Side-chain replacements in a minibinder against HspQ

The site on the bacterial heat shock protein HspQ posed a problem of mixed chemistry. Aromatic and aliphatic side chains lay among polar ones and accessible backbone, so a binder had to cover greasy surface without leaving buried polar groups short of hydrogen bonds.

The target sequence was: MQQSRAKFGIGQLVRHKLFHYRGVVVDADPVFQGSPEWYEQMAQSQPPKDRPWYHVLVDNADYQTYVAERNLDLDTSGEPINHPAVELLFDDLHEGVYRRQGSIN

The starting design, a helical minibinder of 86 residues, was: SFLLRLLLSSDEYEFIKKIMKAYLLYLKKKGKMEKYEKIKKIYDEFSEAVDKGEPESVLHGYLREFAKVVIQSPEDVRFVKQAILT

Modelled complex:
């Protein structure tokens, strides 16, 4: 099986293409991992399931979402993400990327 | 509200129609028929306005009406937000 190559990594800032919200990636799946029922109900843009999907902490919110790679762009603003989980999961924002707590540079 | 800000930030009106349609199906499955009828009217009028090329201010009026109905229930907000944010 050819390994999928994720466009975004943990700590990267992203922006949703359709609704322009920002977030930070906290996990990635190489392919869609939700149920068929969830996809039918939620994924109204019908993004590919055979490409990466990401868990994202949403800026100015207190929840995370599950987002297809096709619907994301890199966010180049360098601005922090306002989310209560950021300080629990990450150290600092450096050159537009959050470092995970306890990571080796 | 955050929901309204999301809706007003996008010009993908054909996709927003799909979100409204998914919400109508959700309401029907939950038996929320009074809300279903309110949303059906908003959906029909929004769809017509989009097809006619009405200005953004008119379209945003329908999105505000839509959001007003959705925010009456946190469960409904969660459904609509998940569909938008994916």
């Amino acid at each position: 099986m050819q390994q999928s190559r994720a466009k975004f990594g943990i700590g990267q800032l992203v922006r949703h293409k359709l609704f322009h919200y920002r977030g930070v990636v906290v996990d990635a799946d190489p392919v869609f991992q939700g149920s068929p029922e969830w996809y039918e109900q939620m994924a109204q843009s019908q993004p590919p399931k055979d490409r990466p999907w990401y868990h994202v902490l949403v800026d100015n919110a207190d929840y995370q979402t599950y987002v297809a790679e096709r619907n994301l762009d890199l966010d180049t603003s360098g601005e922090p993400i306002n989310h209560p989980a950021v300080e629990l999961l990450f150290d600092d924002l450096h050159e537009g990327v959050y470092r995970r707590q306890g990571s080796i540079n | 509200s955050f929901l309204l800000r999301l809706l007003l930030s996008s010009d993908e009106y054909e996709f927003i129609k799909k979100i409204m349609k998914a919400y109508l199906l959700y309401l029907k499955k939950k038996g929320k028929m009074e809300k279903y009828e309110k949303i059906k009217k908003i959906y029909d009028e929004f769809s017509e306005a989009v097809d006619k090329g009405e200005p953004e201010s008119v379209l945003h009026g329908y999105l505000r009406e839509f959001a007003k109905v959705v925010i009456q229930s946190p469960e409904d907000v969660r459904f609509v937000k998940q569909a938008i944010l994916t």

Every structure and binding effect described here was computed, not measured. Each trial altered the template, meaning the best design up to that point.

Trial 1 made the replacement Ile84Glu in helix 5, and predicted binding was weaker. Isoleucine had rested against the target's Phe19, whereas the variant could not be placed reliably. A carboxylate is costly to strip of water and probably suited that aromatic surface poorly.

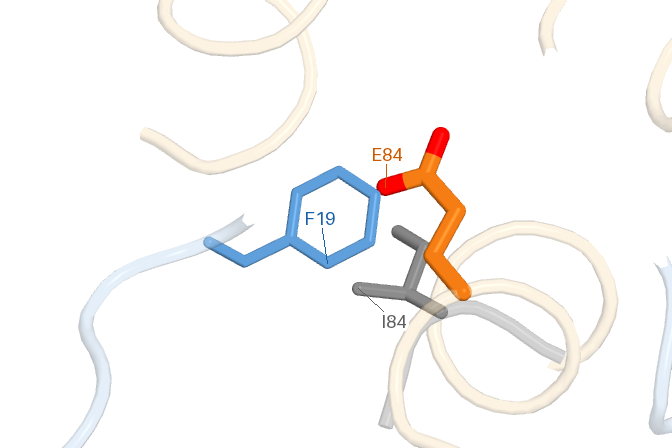
Ile84Glu beside target Phe19, with the old side chain in gray, the new one in orange and the target in blue. Each close-up shows one of several predicted models, with close polar atoms joined by dashes; the description keeps to bonds found in a majority of the models.

Trial 2 combined Phe2Leu, Arg5Ser and Thr86Asn, and computed binding was about level, so the template stayed. In helix 1, position 2 let go of target Tyr63, and position 5 lost a glancing contact with target Asn60. At the binder's C-terminus, asparagine still touched target Trp38 but exchanged hydrogen bonds to Ala68 and Asn71 for one to the Tyr66 backbone, perhaps offsetting some losses.

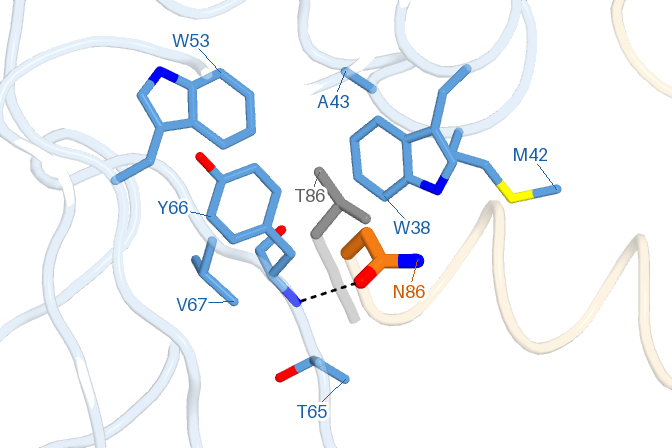
Thr86Asn among target Trp38, Met42 and Tyr66.

Trial 3, with Glu12Val, Leu85Tyr and Thr86Asn, came out behind in the prediction. Leu85 had nestled among target Tyr21, Tyr63 and Thr65, where a tyrosine may have been too bulky. With no dependable model of the complex, however, no single replacement could be blamed.

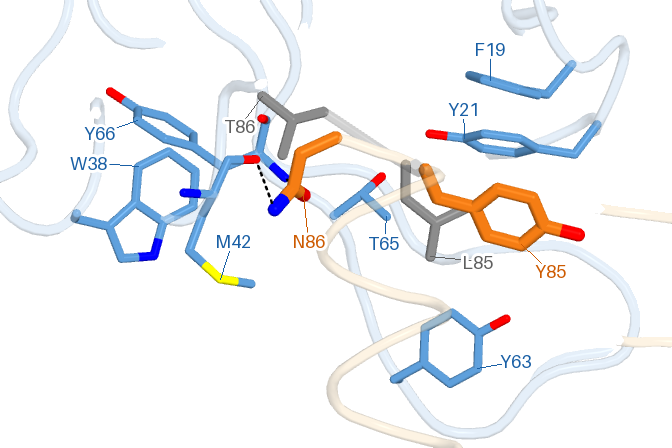
Leu85Tyr and Thr86Asn near target Tyr21, Trp38 and Tyr63.

Trial 4 introduced Ile19Arg, Ala22Lys and Lys81His, and computed binding went down. Ile19 and Ala22 of helix 2 had lain against target Gln44, and Lys81 against target Tyr63. The variant's position was uncertain, but long, positively charged side chains may have crowded the face of helix 2.

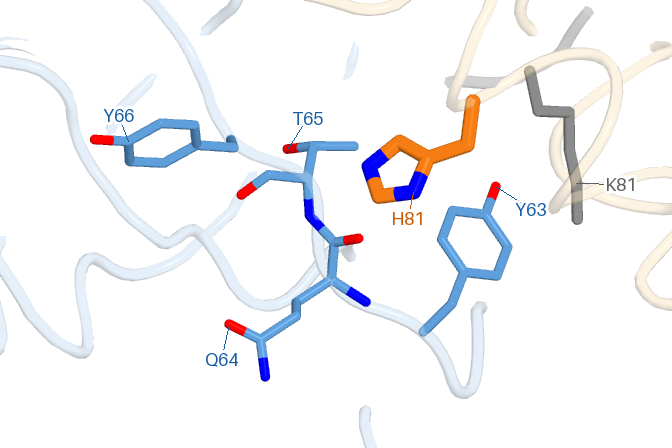
Lys81His alongside target residues Tyr63 to Tyr66.

Trial 5 tested Phe2Asp alone, and predicted binding was stronger. The ring had leaned on target Tyr63, which aspartate only grazed. Elsewhere, binder Ser9 gained a backbone hydrogen bond to target His20, and binder Ile19 reached target Phe19, so the benefit may have come from a small shift in how the binder sat. This variant became the template.

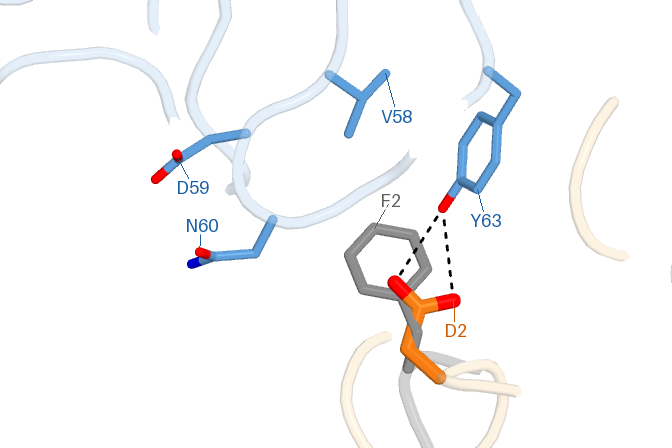
Phe2Asp near target Val58, Asp59, Asn60 and Tyr63.

In trial 6, Asp2Leu was predicted to diminish binding. Leucine restored packing against target Tyr63, but the bond from binder Ser9 to target His20 disappeared. Added nonpolar contact at one spot apparently did not ensure a better fit overall, and Asp2 stayed.

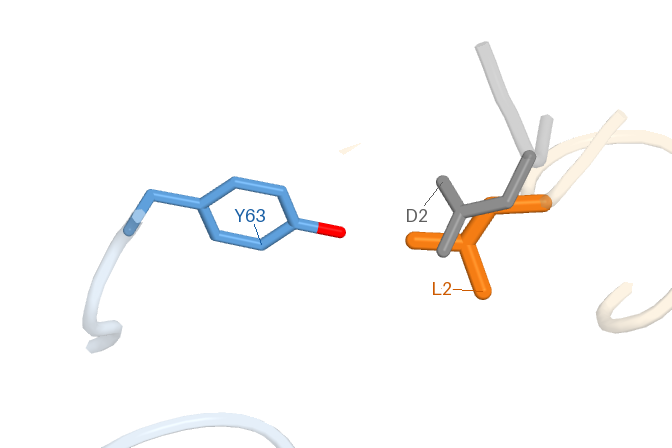
Asp2Leu next to target Tyr63.

Trial 7 made the loop replacement Glu12Gly, and computed binding went down sharply. Glutamate had lain against target Leu18, presumably through its methylene groups, and no trustworthy complex emerged without it. Glycine removed that surface and may also have loosened the loop leading into helix 2.

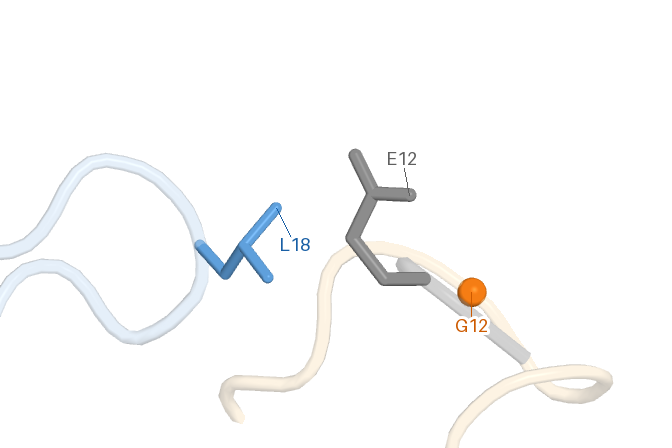
Glu12Gly beside target Leu18.

Trial 8 brought together Phe15Leu, Leu25Lys and Gln82Met, and came out far ahead in the prediction. In helix 2, Leu15 touched target Phe19 and Gln44 as well as Leu18 and Ser45, the partners of the template's phenylalanine. In helix 5, Met82 kept glutamine's contact with target Met42 and added Trp38, a plausible gain for a flexible, nonpolar side chain. Position 25 made no lasting contact either way. The credit could not be divided, and all three replacements were carried forward.

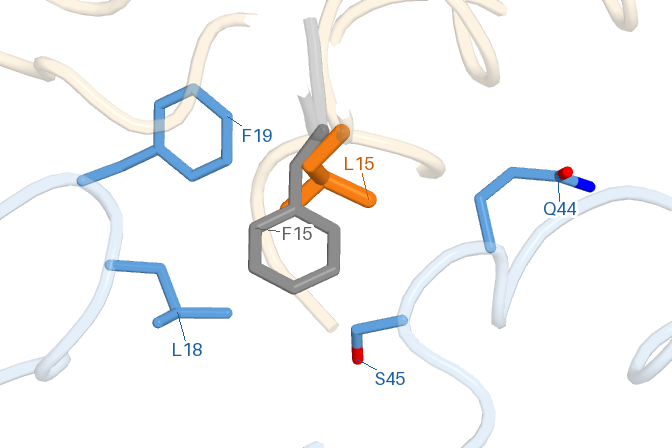
Phe15Leu among target Leu18, Phe19, Gln44 and Ser45.

Trial 9, Leu6Ile, scored below the new template. This helix 1 side chain switched partners from target Tyr21 to Phe19. The two isomers are similarly greasy, so shape was the likely cause: isoleucine branches closer to the backbone and reaches in different directions.

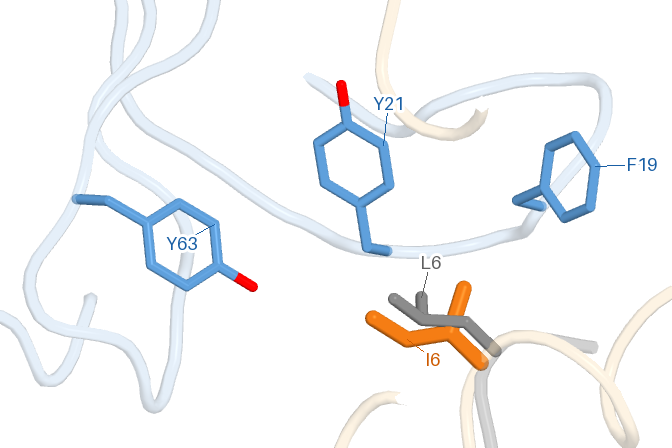
Leu6Ile near target Phe19, Tyr21 and Tyr63.

With Ala22Leu in trial 10, predicted binding was weaker. Leucine kept alanine's contact with target Gln44 and added Gln41, but binder Lys81 and Ala83 parted from target Tyr63 and Met42, respectively. Extra bulk on helix 2 may have eased helix 5 away.

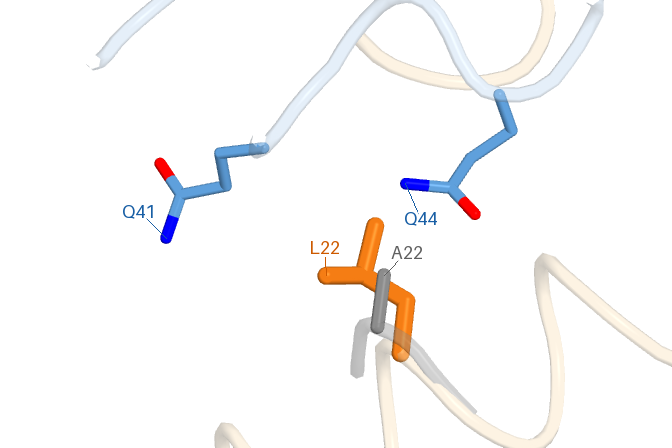
Ala22Leu beside target Gln41 and Gln44.

Trial 11 joined Leu15His, Ala22Leu and Ile84Thr, and scored far below the template. Leu15 and Ile84 had both covered target Phe19, and the variant had no well-defined placement. More polar side chains around that ring probably added to the penalty already seen for Ala22Leu.

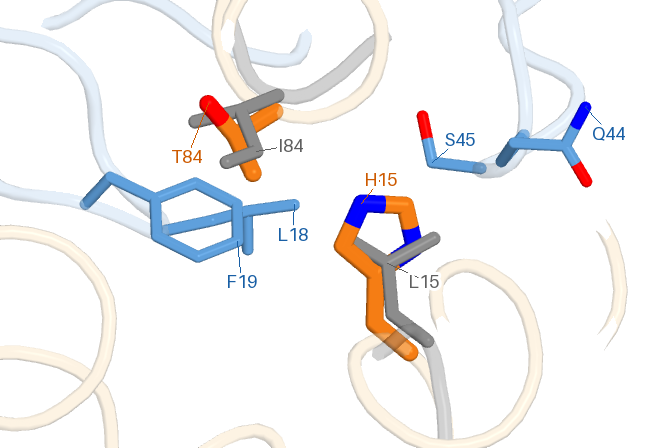
Leu15His and Ile84Thr with target Leu18, Phe19, Gln44 and Ser45.

In trial 12, Leu15Phe, Lys81Met and Thr86Gln were predicted to diminish binding greatly. Positions 15 and 81 kept their partners. Gln86 found new hydrogen bonds to target His16 and Met42 but lost threonine's backbone pairing with target Ala68, while binder Ala83 slipped off Met42. Those losses may have mattered, though the contacts did not clearly explain so large a drop.

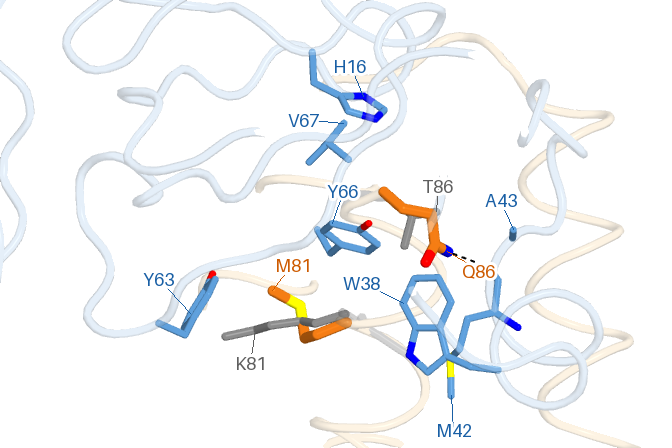
Thr86Gln and Lys81Met near target His16, Trp38, Met42 and Tyr63.

Trial 13 introduced Lys29Tyr, Ala83Tyr and Thr86Tyr, and predicted binding was much weaker. In the template, Lys29 of helix 2 formed a salt bridge with target Glu37, while Ala83 and Thr86 sat against target Met42. No reliable arrangement was found for the variant, which had lost that charge and may have been overcrowded by rings.

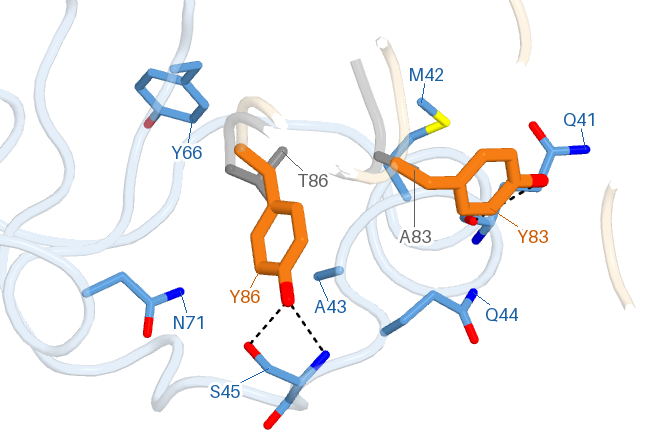
Ala83Tyr and Thr86Tyr near target Met42, Gln44, Tyr66 and Asn71.

Trial 14 combined Leu15Phe, Met82Gln and Thr86Asn, and computed binding went down steeply. Phe15 touched the same residues as leucine, but position 82 lost target Trp38, and position 86 lost its bonds to target Ala68 and Asn71. Helix 1 also shed contacts. The new amides bonded to the target backbone at Gln64 and Tyr66, evidently without compensating. Since Thr86Asn had been tolerated in trial 2, the result hinted that Leu15, Met82 or both mattered.

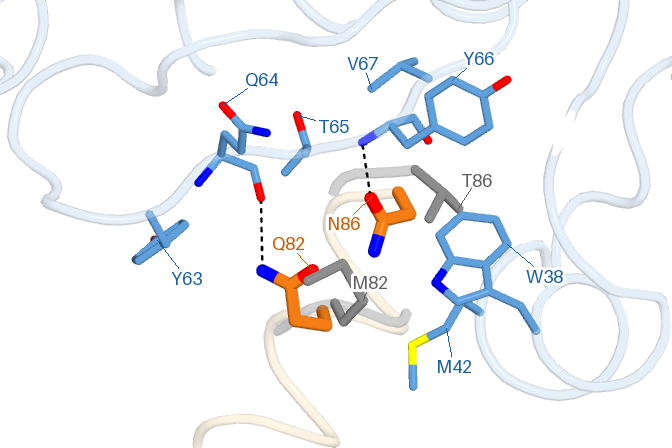
Met82Gln and Thr86Asn among target Trp38, Met42, Gln64 and Tyr66.

Trial 15, Lys81Val, left predicted binding essentially unchanged. Valine met target Tyr63 as lysine had, suggesting that the charge was dispensable. Binder Lys25 gained a salt bridge to target Glu40 while binder Met82 lost target Trp38 and Met42, possibly an even trade. The template was retained.

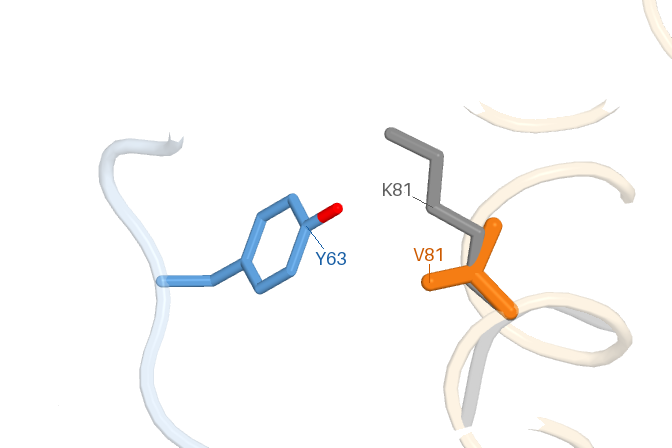
Lys81Val next to target Tyr63.

In trial 16, Asp2Phe, Lys81Met and Ala83Met were together predicted to boost binding. Phe2 traded aspartate's hydrogen bond to target Tyr63, present in this template, for packing against Val58, Ala61 and Tyr63. Met81 stayed on target Tyr63, and Met83 extended from target Met42 to Gln44. Binder Leu85 also reached target Val58, although binder Leu6 and Ala22 lost their contacts. Because aspartate had beaten phenylalanine in trial 5, either the methionines supplied the gain or the altered surroundings now suited the ring. All three replacements were kept.

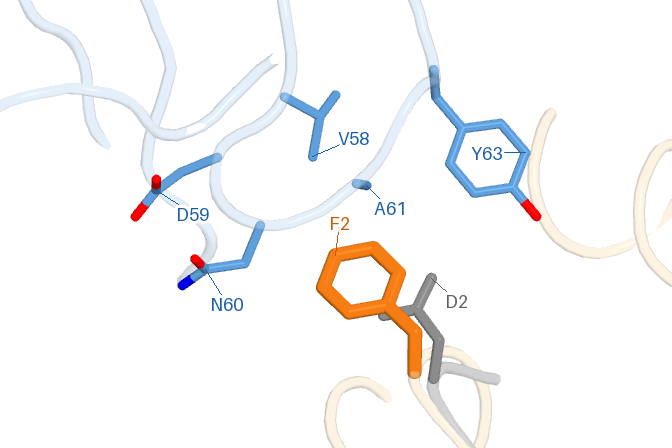
Asp2Phe near target Val58, Ala61 and Tyr63.

That variant was the best overall, with predicted binding far stronger than the starting design's. Its net replacements were Phe15Leu, Leu25Lys, Lys81Met, Gln82Met and Ala83Met.

Its sequence was: SFLLRLLLSSDEYELIKKIMKAYLKYLKKKGKMEKYEKIKKIYDEFSEAVDKGEPESVLHGYLREFAKVVIQSPEDVRFVMMMILT

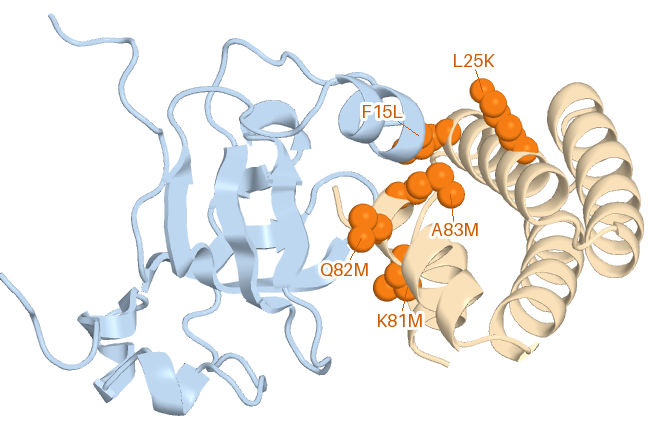
The final complex, with HspQ in pale blue, the binder in pale orange and side chains that differ from the start as orange spheres.

The predictions favored well-fitted nonpolar cover over three parts of the target. Binder Leu15, Ile16, Ile19 and Ile84 surrounded target Phe19, with binder Glu12 against neighboring Leu18. Binder Phe79, Met82 and Met83 covered target Met42, with Met82 also reaching Trp38. Binder Phe2, Met81 and Leu85 gathered at target Tyr63, although position 2 also accepted aspartate, and position 81 lysine or valine. Hydrogen bonds completed the interface, running from the small polar Ser9 and Ser10 to the target backbone, and from the backbone of Leu85 and Thr86 to target Tyr21 and Asn71.

As single replacements, the predictions disfavored glutamate at binder position 84, glycine at 12, isoleucine at 6 and leucine at 2 or 22. Combined replacements argued more tentatively against polar side chains at 15, 19 and 82 and tyrosines near the C-terminus. On the whole, the models preferred flexible nonpolar side chains that filled the available space without disturbing the rest of the interface.